Student: The target is a WhiB family transcriptional regulator: MSGNRTGIPQPPMFIAADHRIPFPHTNQPLRCRTEPNLFALEDIHNTGKDPRAREKALVKAKHACSGCPIVNGCLKWALANPDLTRTGVWAATTARDRKQLRKQLVTRLGDDWIGVVAEQDRRHRERQQAARVLPPTIREQALARLERESIPTRPAPYDRWKEPITPQQAASNRHVLQLVASGKAA

The starting binder is this nanobody: EVQLVESGGGLVQPGGSLTLSCAASGSTSFLLQTAWYRQAPGKKRELVAGIIAFAVKEYMDSVKGRFTISRDNAKNSVYLQMNSLRAEDTAVYYCAALFIPSPPDGEPTTYWGQGTLVTVSS

Predicted complex (target, then binder):
Amino acid sequence: MSGNRTGIPQPPMFIAADHRIPFPHTNQPLRCRTEPNLFALEDIHNTGKDPRAREKALVKAKHACSGCPIVNGCLKWALANPDLTRTGVWAATTARDRKQLRKQLVTRLGDDWIGVVAEQDRRHRERQQAARVLPPTIREQALARLERESIPTRPAPYDRWKEPITPQQAASNRHVLQLVASGKAA
Amino acid sequence: EVQLVESGGGLVQPGGSLTLSCAASGSTSFLLQTAWYRQAPGKKRELVAGIIAFAVKEYMDSVKGRFTISRDNAKNSVYLQMNSLRAEDTAVYYCAALFIPSPPDGEPTTYWGQGTLVTVSS
Repeated sequence: MSGNRTGIPQPPMFIAADHRIPFPHTNQPLRCRTEPNLFALEDIHNTGKDPRAREKALVKAKHACSGCPIVNGCLKWALANPDLTRTGVWAATTARDRKQLRKQLVTRLGDDWIGVVAEQDRRHRERQQAARVLPPTIREQALARLERESIPTRPAPYDRWKEPITPQQAASNRHVLQLVASGKAA
Repeated sequence: EVQLVESGGGLVQPGGSLTLSCAASGSTSFLLQTAWYRQAPGKKRELVAGIIAFAVKEYMDSVKGRFTISRDNAKNSVYLQMNSLRAEDTAVYYCAALFIPSPPDGEPTTYWGQGTLVTVSS
């Protein structure tokens, strides 16, 4: 079915995942896979009649995600796949949380932020492989810091991603960018 | 590996009802998206009804009010209740589902069933 080269349009899949951001993997059991209904309580069909019970269940789902070994990759994937994650709790975030996070990503990285993140992931893997042989250079460390600052990596409610960047931190980031742009970083 | 098996198709008269079932087997834990498609002879496969994530249901216009899609997460099963059937509903109906596989690792993957024939004729 994939790889059609005839020029005849394939019927659209209902929704396809963005291949540029792979889903993270783990050998550990995940609560969202054993109790999927708990993570679905944000949708209208499951919210029923009792807002307090819904809120308690939502907090429970968010707490389960806080200990998840793939939470950072899960968040990245969920942000990259808005149509597949219109509802539900993903990496301790609601759909409203993810909408706001995507706006921040577009502001920082542009409309093709997914392509930017995918390239950063490739470079990060290359740096990690190289670092097993040699210590990272100052330039490599600066690039890794800039990439880390632009991608949400922590879940709510303890997600420091929501903290605003201080003027001092912003100045530090500009200094690092100047070093990288000049080619002076070792 | 995941297998999807449709059942419930058959021959019915116009105005009749059928319930299609789609059961998933194998190492599955999280059903991200599910849909029913149909393909009439000589026509392209078309989306009939779908569920995105857990709750957002979509229907093609010609089946709205007559068909209802639902799911049972505990059984990894999807259903299509078809009421007030018409001759134009005659087709092979396919279940499609996007899963995140259980351990060991795998990418979210779309699976298709083999199809079940629904014939509506007087």

Every structure and binding effect discussed here is computed, not measured.

What does A53F in the binder's CDR2 do?

Tutor: It is expected to enhance affinity. The alanine only grazes target L84, whereas the phenylalanine rests against target A40 and G88, and binder V56 gains contact with target R86. Those small target residues probably leave room for a ring to cover surface that a methyl cannot reach. This mutant becomes the current lead.

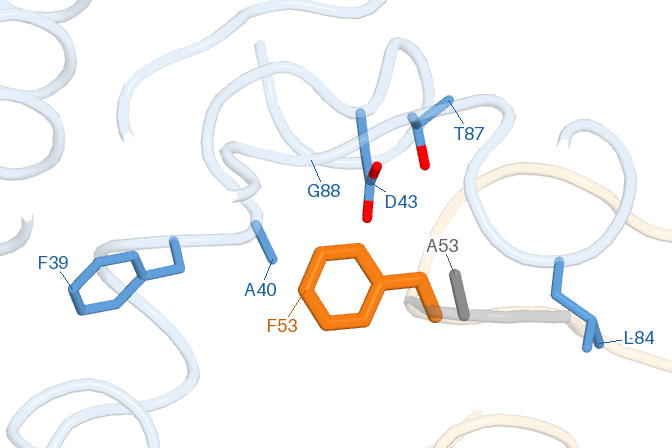
A53F is shown near target A40, L84 and G88, with the old side chain gray, the new one orange and target residues blue. Each close-up shows one of several predicted models, with close polar atoms joined by dashes; the description keeps to bonds found in a majority of the models.

Student: What about K57T in CDR2 together with D105T in CDR3?

Tutor: The pair is strongly disfavored by the calculation and is not kept. In the current lead, binder K57 has no stable contact, while D105 lies against target H25. The mutant cannot be placed reliably on the target, and neither change can be blamed alone.

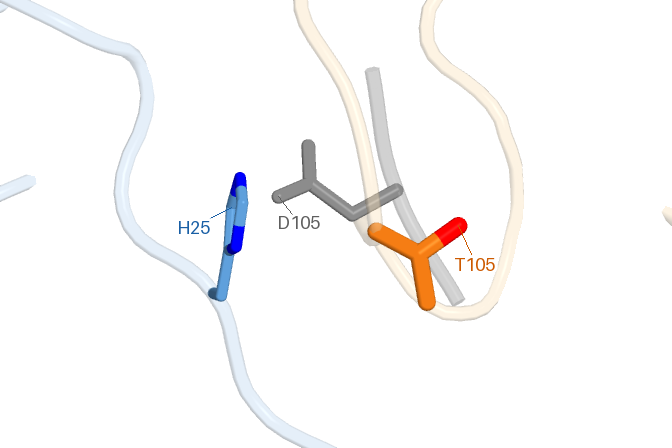
D105T is shown with target H25.

Student: And E107R in CDR3?

Tutor: This mutant is predicted to bind more weakly, so the glutamate stays. It touches target P22 and hydrogen-bonds to the backbone of target F23, while arginine merely brushes target H19. The binder also shifts, separating its Q33 and A35 from target F14. Arginine cannot replace a carboxylate as a hydrogen-bond acceptor, which may explain the loss.

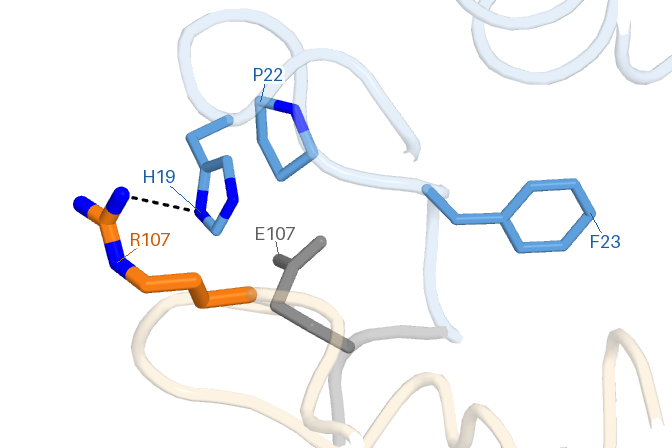
E107R is shown with target H19, P22 and F23.

Student: How does A96Y, at the base of CDR3, fare?

Tutor: It underperforms in silico and is dropped. Alanine contacts target M13, but tyrosine meets target F14 instead. Binder Q33 and T110 also lose target M13, and binder L98 loses target L84. The bulky ring seems to disturb its neighbors' hydrophobic packing.

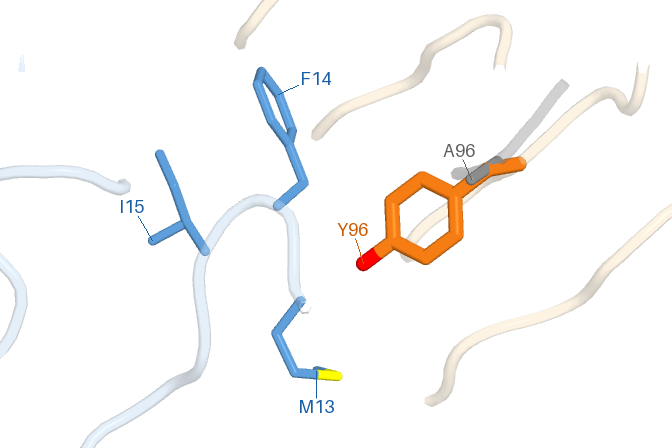
A96Y appears beside target M13, F14 and I15.

Student: What happens with P101G in CDR3?

Tutor: The calculation favors it, and it joins A53F in the current lead. The contacts do not clearly say why: proline skims target R33, and glycine skims target F23 and R33. Binder P108 gains target A17, but other contacts disappear, including binder P103 with target N27. Removing the rigid ring may let the loop settle differently.

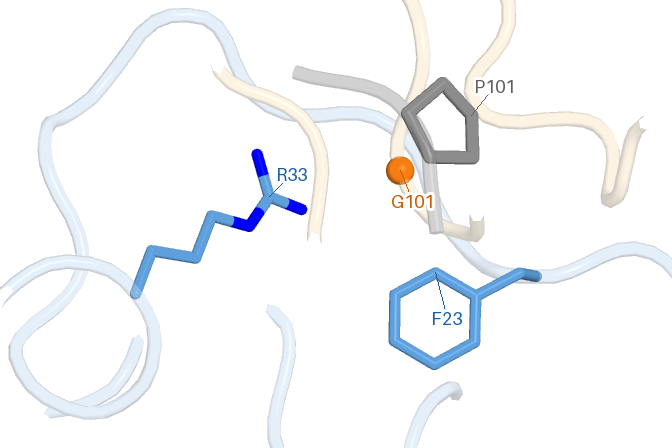
P101G is shown with target F23 and R33.

Student: What about G101E at that same position?

Tutor: It is expected to reduce affinity sharply, so glycine remains. Glycine's contacts are marginal, yet with glutamate no dependable binding arrangement emerges. The loop may need glycine's small size or backbone freedom.

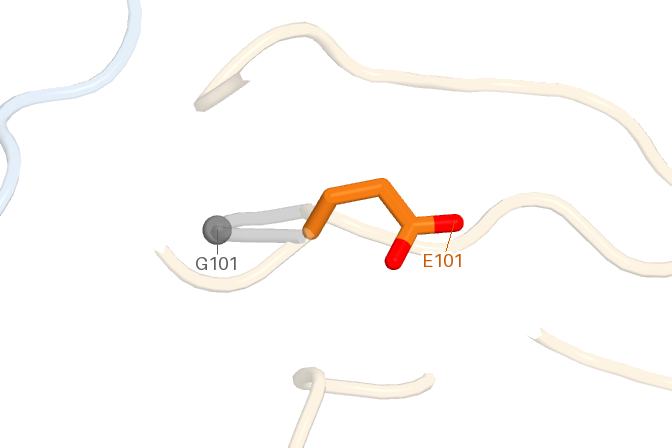
G101E is shown with the previous binder overlaid on the new pose.

Student: And Q33I with T34M, both in CDR1?

Tutor: This mutant underperforms badly in silico and is set aside. Binder Q33 nestles against target F14, I15 and L84 and hydrogen-bonds to the I15 backbone, while binder T34 hardly reaches target F14. The mutant's placement is uncertain. Isoleucine's side chain cannot form that hydrogen bond, a plausible cost, but the larger methionine could also contribute.

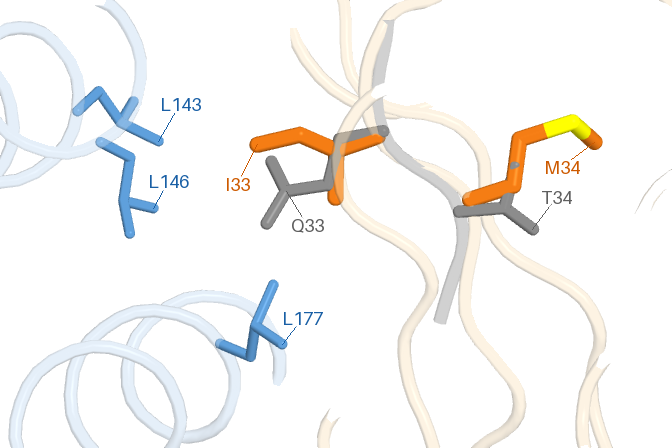
Q33I and T34M appear near target L143, L146 and L177, with the previous binder overlaid on the new pose.

Student: What does P104G in CDR3 do?

Tutor: Predicted binding is much weaker, and the proline is retained. Its backbone hydrogen-bonds to target H25, which glycine only grazes. A new backbone hydrogen bond between binder G106 and target F23 does not compensate. Proline probably holds this stretch in a useful shape, so flexibility has to be judged position by position.

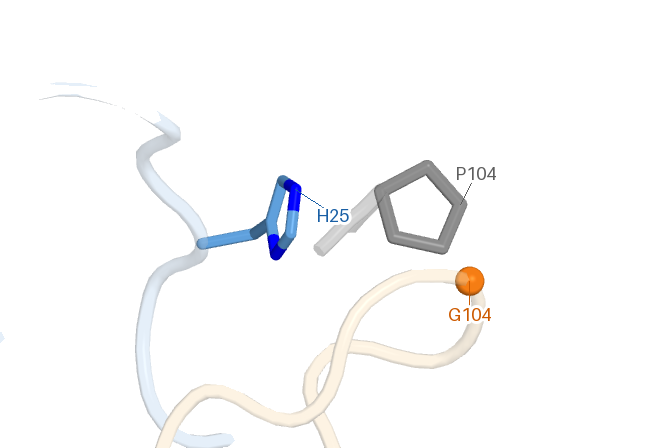
P104G is shown beside target H25.

Student: How about T34S in CDR1 with F54G in CDR2?

Tutor: This mutant is predicted to bind more tightly, and both changes enter the current lead. Serine, like threonine, scarcely touches target F14. Binder position 54 trades ring contacts with target P36 and A40 for a backbone hydrogen bond to target T87, while binder F53 loses target G88. Glycine may let the backbone approach more closely, although neither change is tested alone.

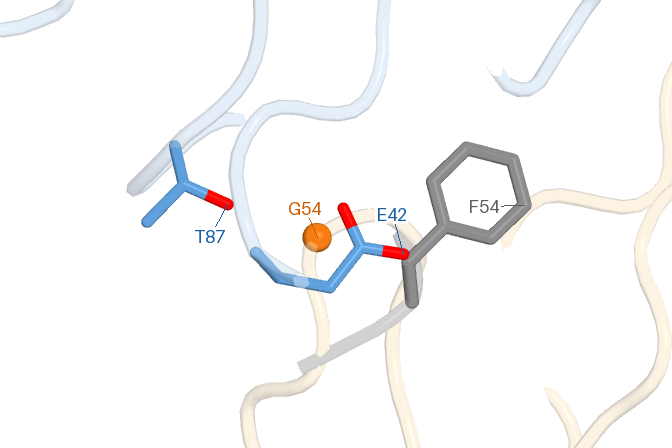
F54G appears near target E42 and T87, with the previous binder overlaid on the new pose.

Student: And L32K in CDR1 with G54S in CDR2?

Tutor: The calculation heavily disfavors them, so neither is kept. Binder L32 sits against target W77, L84 and W90. In a shifted pose, lysine instead forms a salt bridge with target D43 and a hydrogen bond to target T87. Serine loses glycine's hydrogen bond, and binder I52 loses target I15 and L84. The new polar contacts appear a poor substitute for hydrophobic burial, but either change could be responsible.

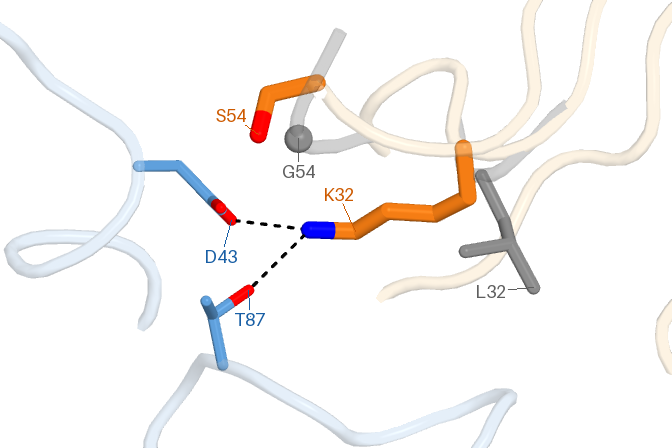
L32K and G54S appear near target D43 and T87, with the previous binder overlaid on the new pose.

Student: What about T28D in CDR1?

Tutor: Predicted affinity is about the same, and the current lead stands. Threonine brushes target R33, while aspartate makes a backbone hydrogen bond with it. Such a bond may gain little over bonding to water.

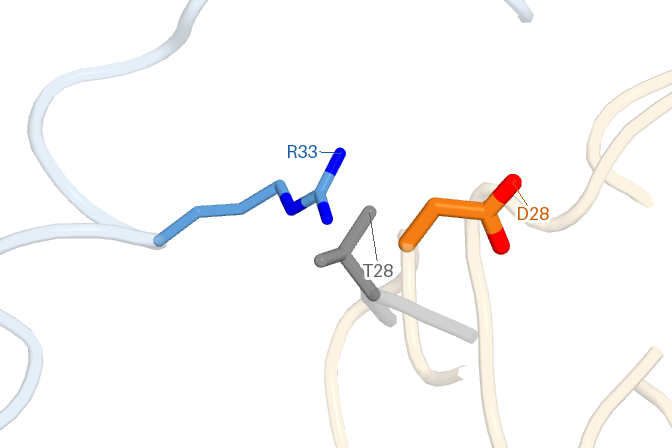
T28D is shown with target R33.

Student: How does I52F in CDR2 fare with P104Y in CDR3?

Tutor: Together they are expected to reduce affinity greatly, and both are discarded. Binder I52 fits against target F14, I15 and L84, and binder P104 supplies the backbone bond to target H25. The mutant has no trustworthy pose. Crowding at 52 or lost rigidity at 104 could be responsible, the latter consistent with P104G.

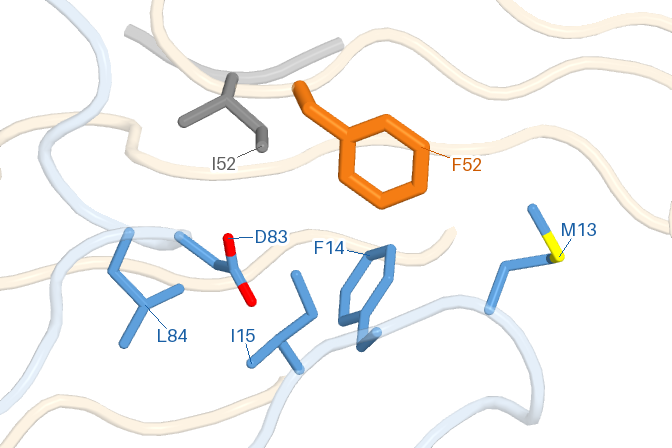
I52F is shown among target M13, F14, I15, D83 and L84.

Student: What does G101R in CDR3 give?

Tutor: It underperforms by a wide margin in silico, so glycine stays. Where glycine makes only glancing contacts, arginine reaches target F39 and W90 and hydrogen-bonds to the backbone of target V89. But the binder moves: its L32 loses target W77 and W90, and its I52 loses target L84. The long side chain apparently gains its contacts at the expense of more valuable ones.

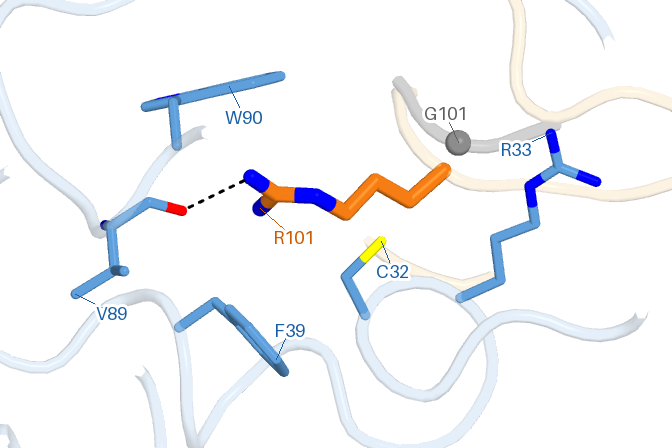
G101R appears near target F39, V89 and W90, with the previous binder overlaid on the new pose.

Student: What if E107R is made in the current lead?

Tutor: This time the calculation is essentially indifferent, and the change is not adopted. Glutamate now only skims target S2 and H19, and arginine finds no lasting partner. With the earlier hydrogen bond to target F23 already absent, there is presumably less to lose.

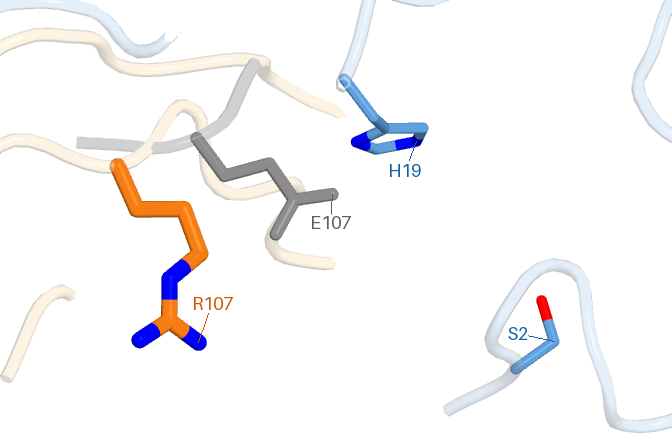
E107R is shown with target S2 and H19.

Student: And E58L in CDR2?

Tutor: It is predicted to bind about as tightly, so the current lead is unchanged. Leucine lies against target F14, which glutamate hardly touches. Other binder residues already surround that ring, so further coverage may add little.

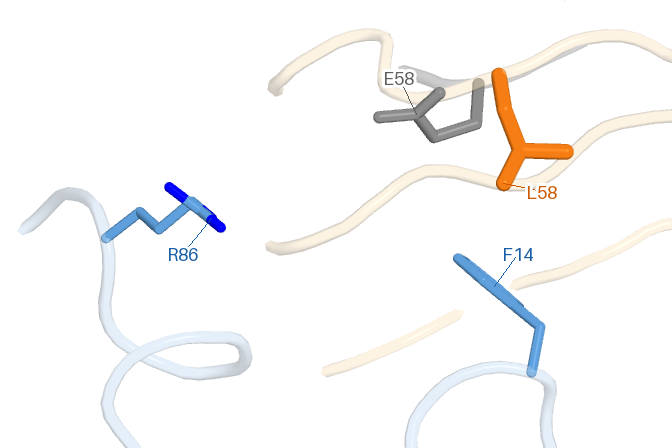
E58L is shown with target F14 and R86.

Student: Which design comes out best overall?

Tutor: The one carrying T34S, A53F, F54G and P101G: EVQLVESGGGLVQPGGSLTLSCAASGSTSFLLQSAWYRQAPGKKRELVAGIIFGAVKEYMDSVKGRFTISRDNAKNSVYLQMNSLRAEDTAVYYCAALFIGSPPDGEPTTYWGQGTLVTVSS

It is predicted to bind far more tightly than the starting nanobody, with moderate confidence in the modelled interface.

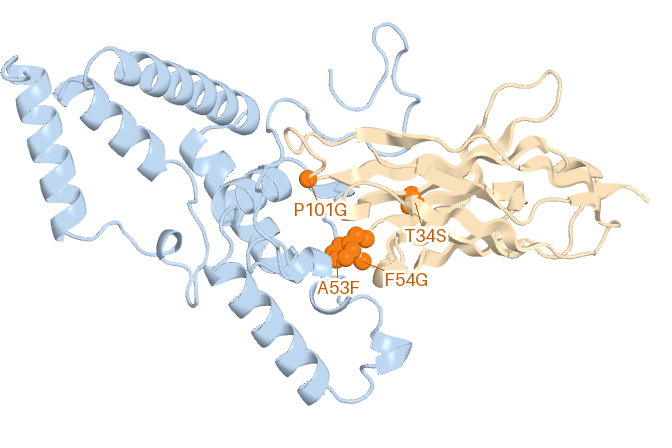
The final complex is shown with the target pale blue, the binder pale orange and side chains that differ from the start as orange spheres.

Student: What does this target want from a binder?

Tutor: The predictions favor hydrophobic coverage with well-placed backbone hydrogen bonds. Target M13, F14, I15 and L84 are covered by binder Q33, A35, L47, I52, L98 and T110, with binder Q33 and Y37 bonding to the target backbone. Target W77 and W90 take the aliphatic side chains of binder L32 and I100, while target F39 and A40 suit an aromatic ring at binder position 53.

In the binder's loops, they favor glycine at 101, proline at 104 facing target H25, and glycine at 54 facing target T87, at least alongside serine at 34. They disfavor a bulky ring at 96 and long charged side chains at 101. Replacing binder L32, Q33 or I52 also looks risky, though that evidence comes from paired changes. Extra contacts at 28 or 58 bring no clear predicted gain, and new contacts that displace the existing hydrophobic packing tend to lower predicted affinity.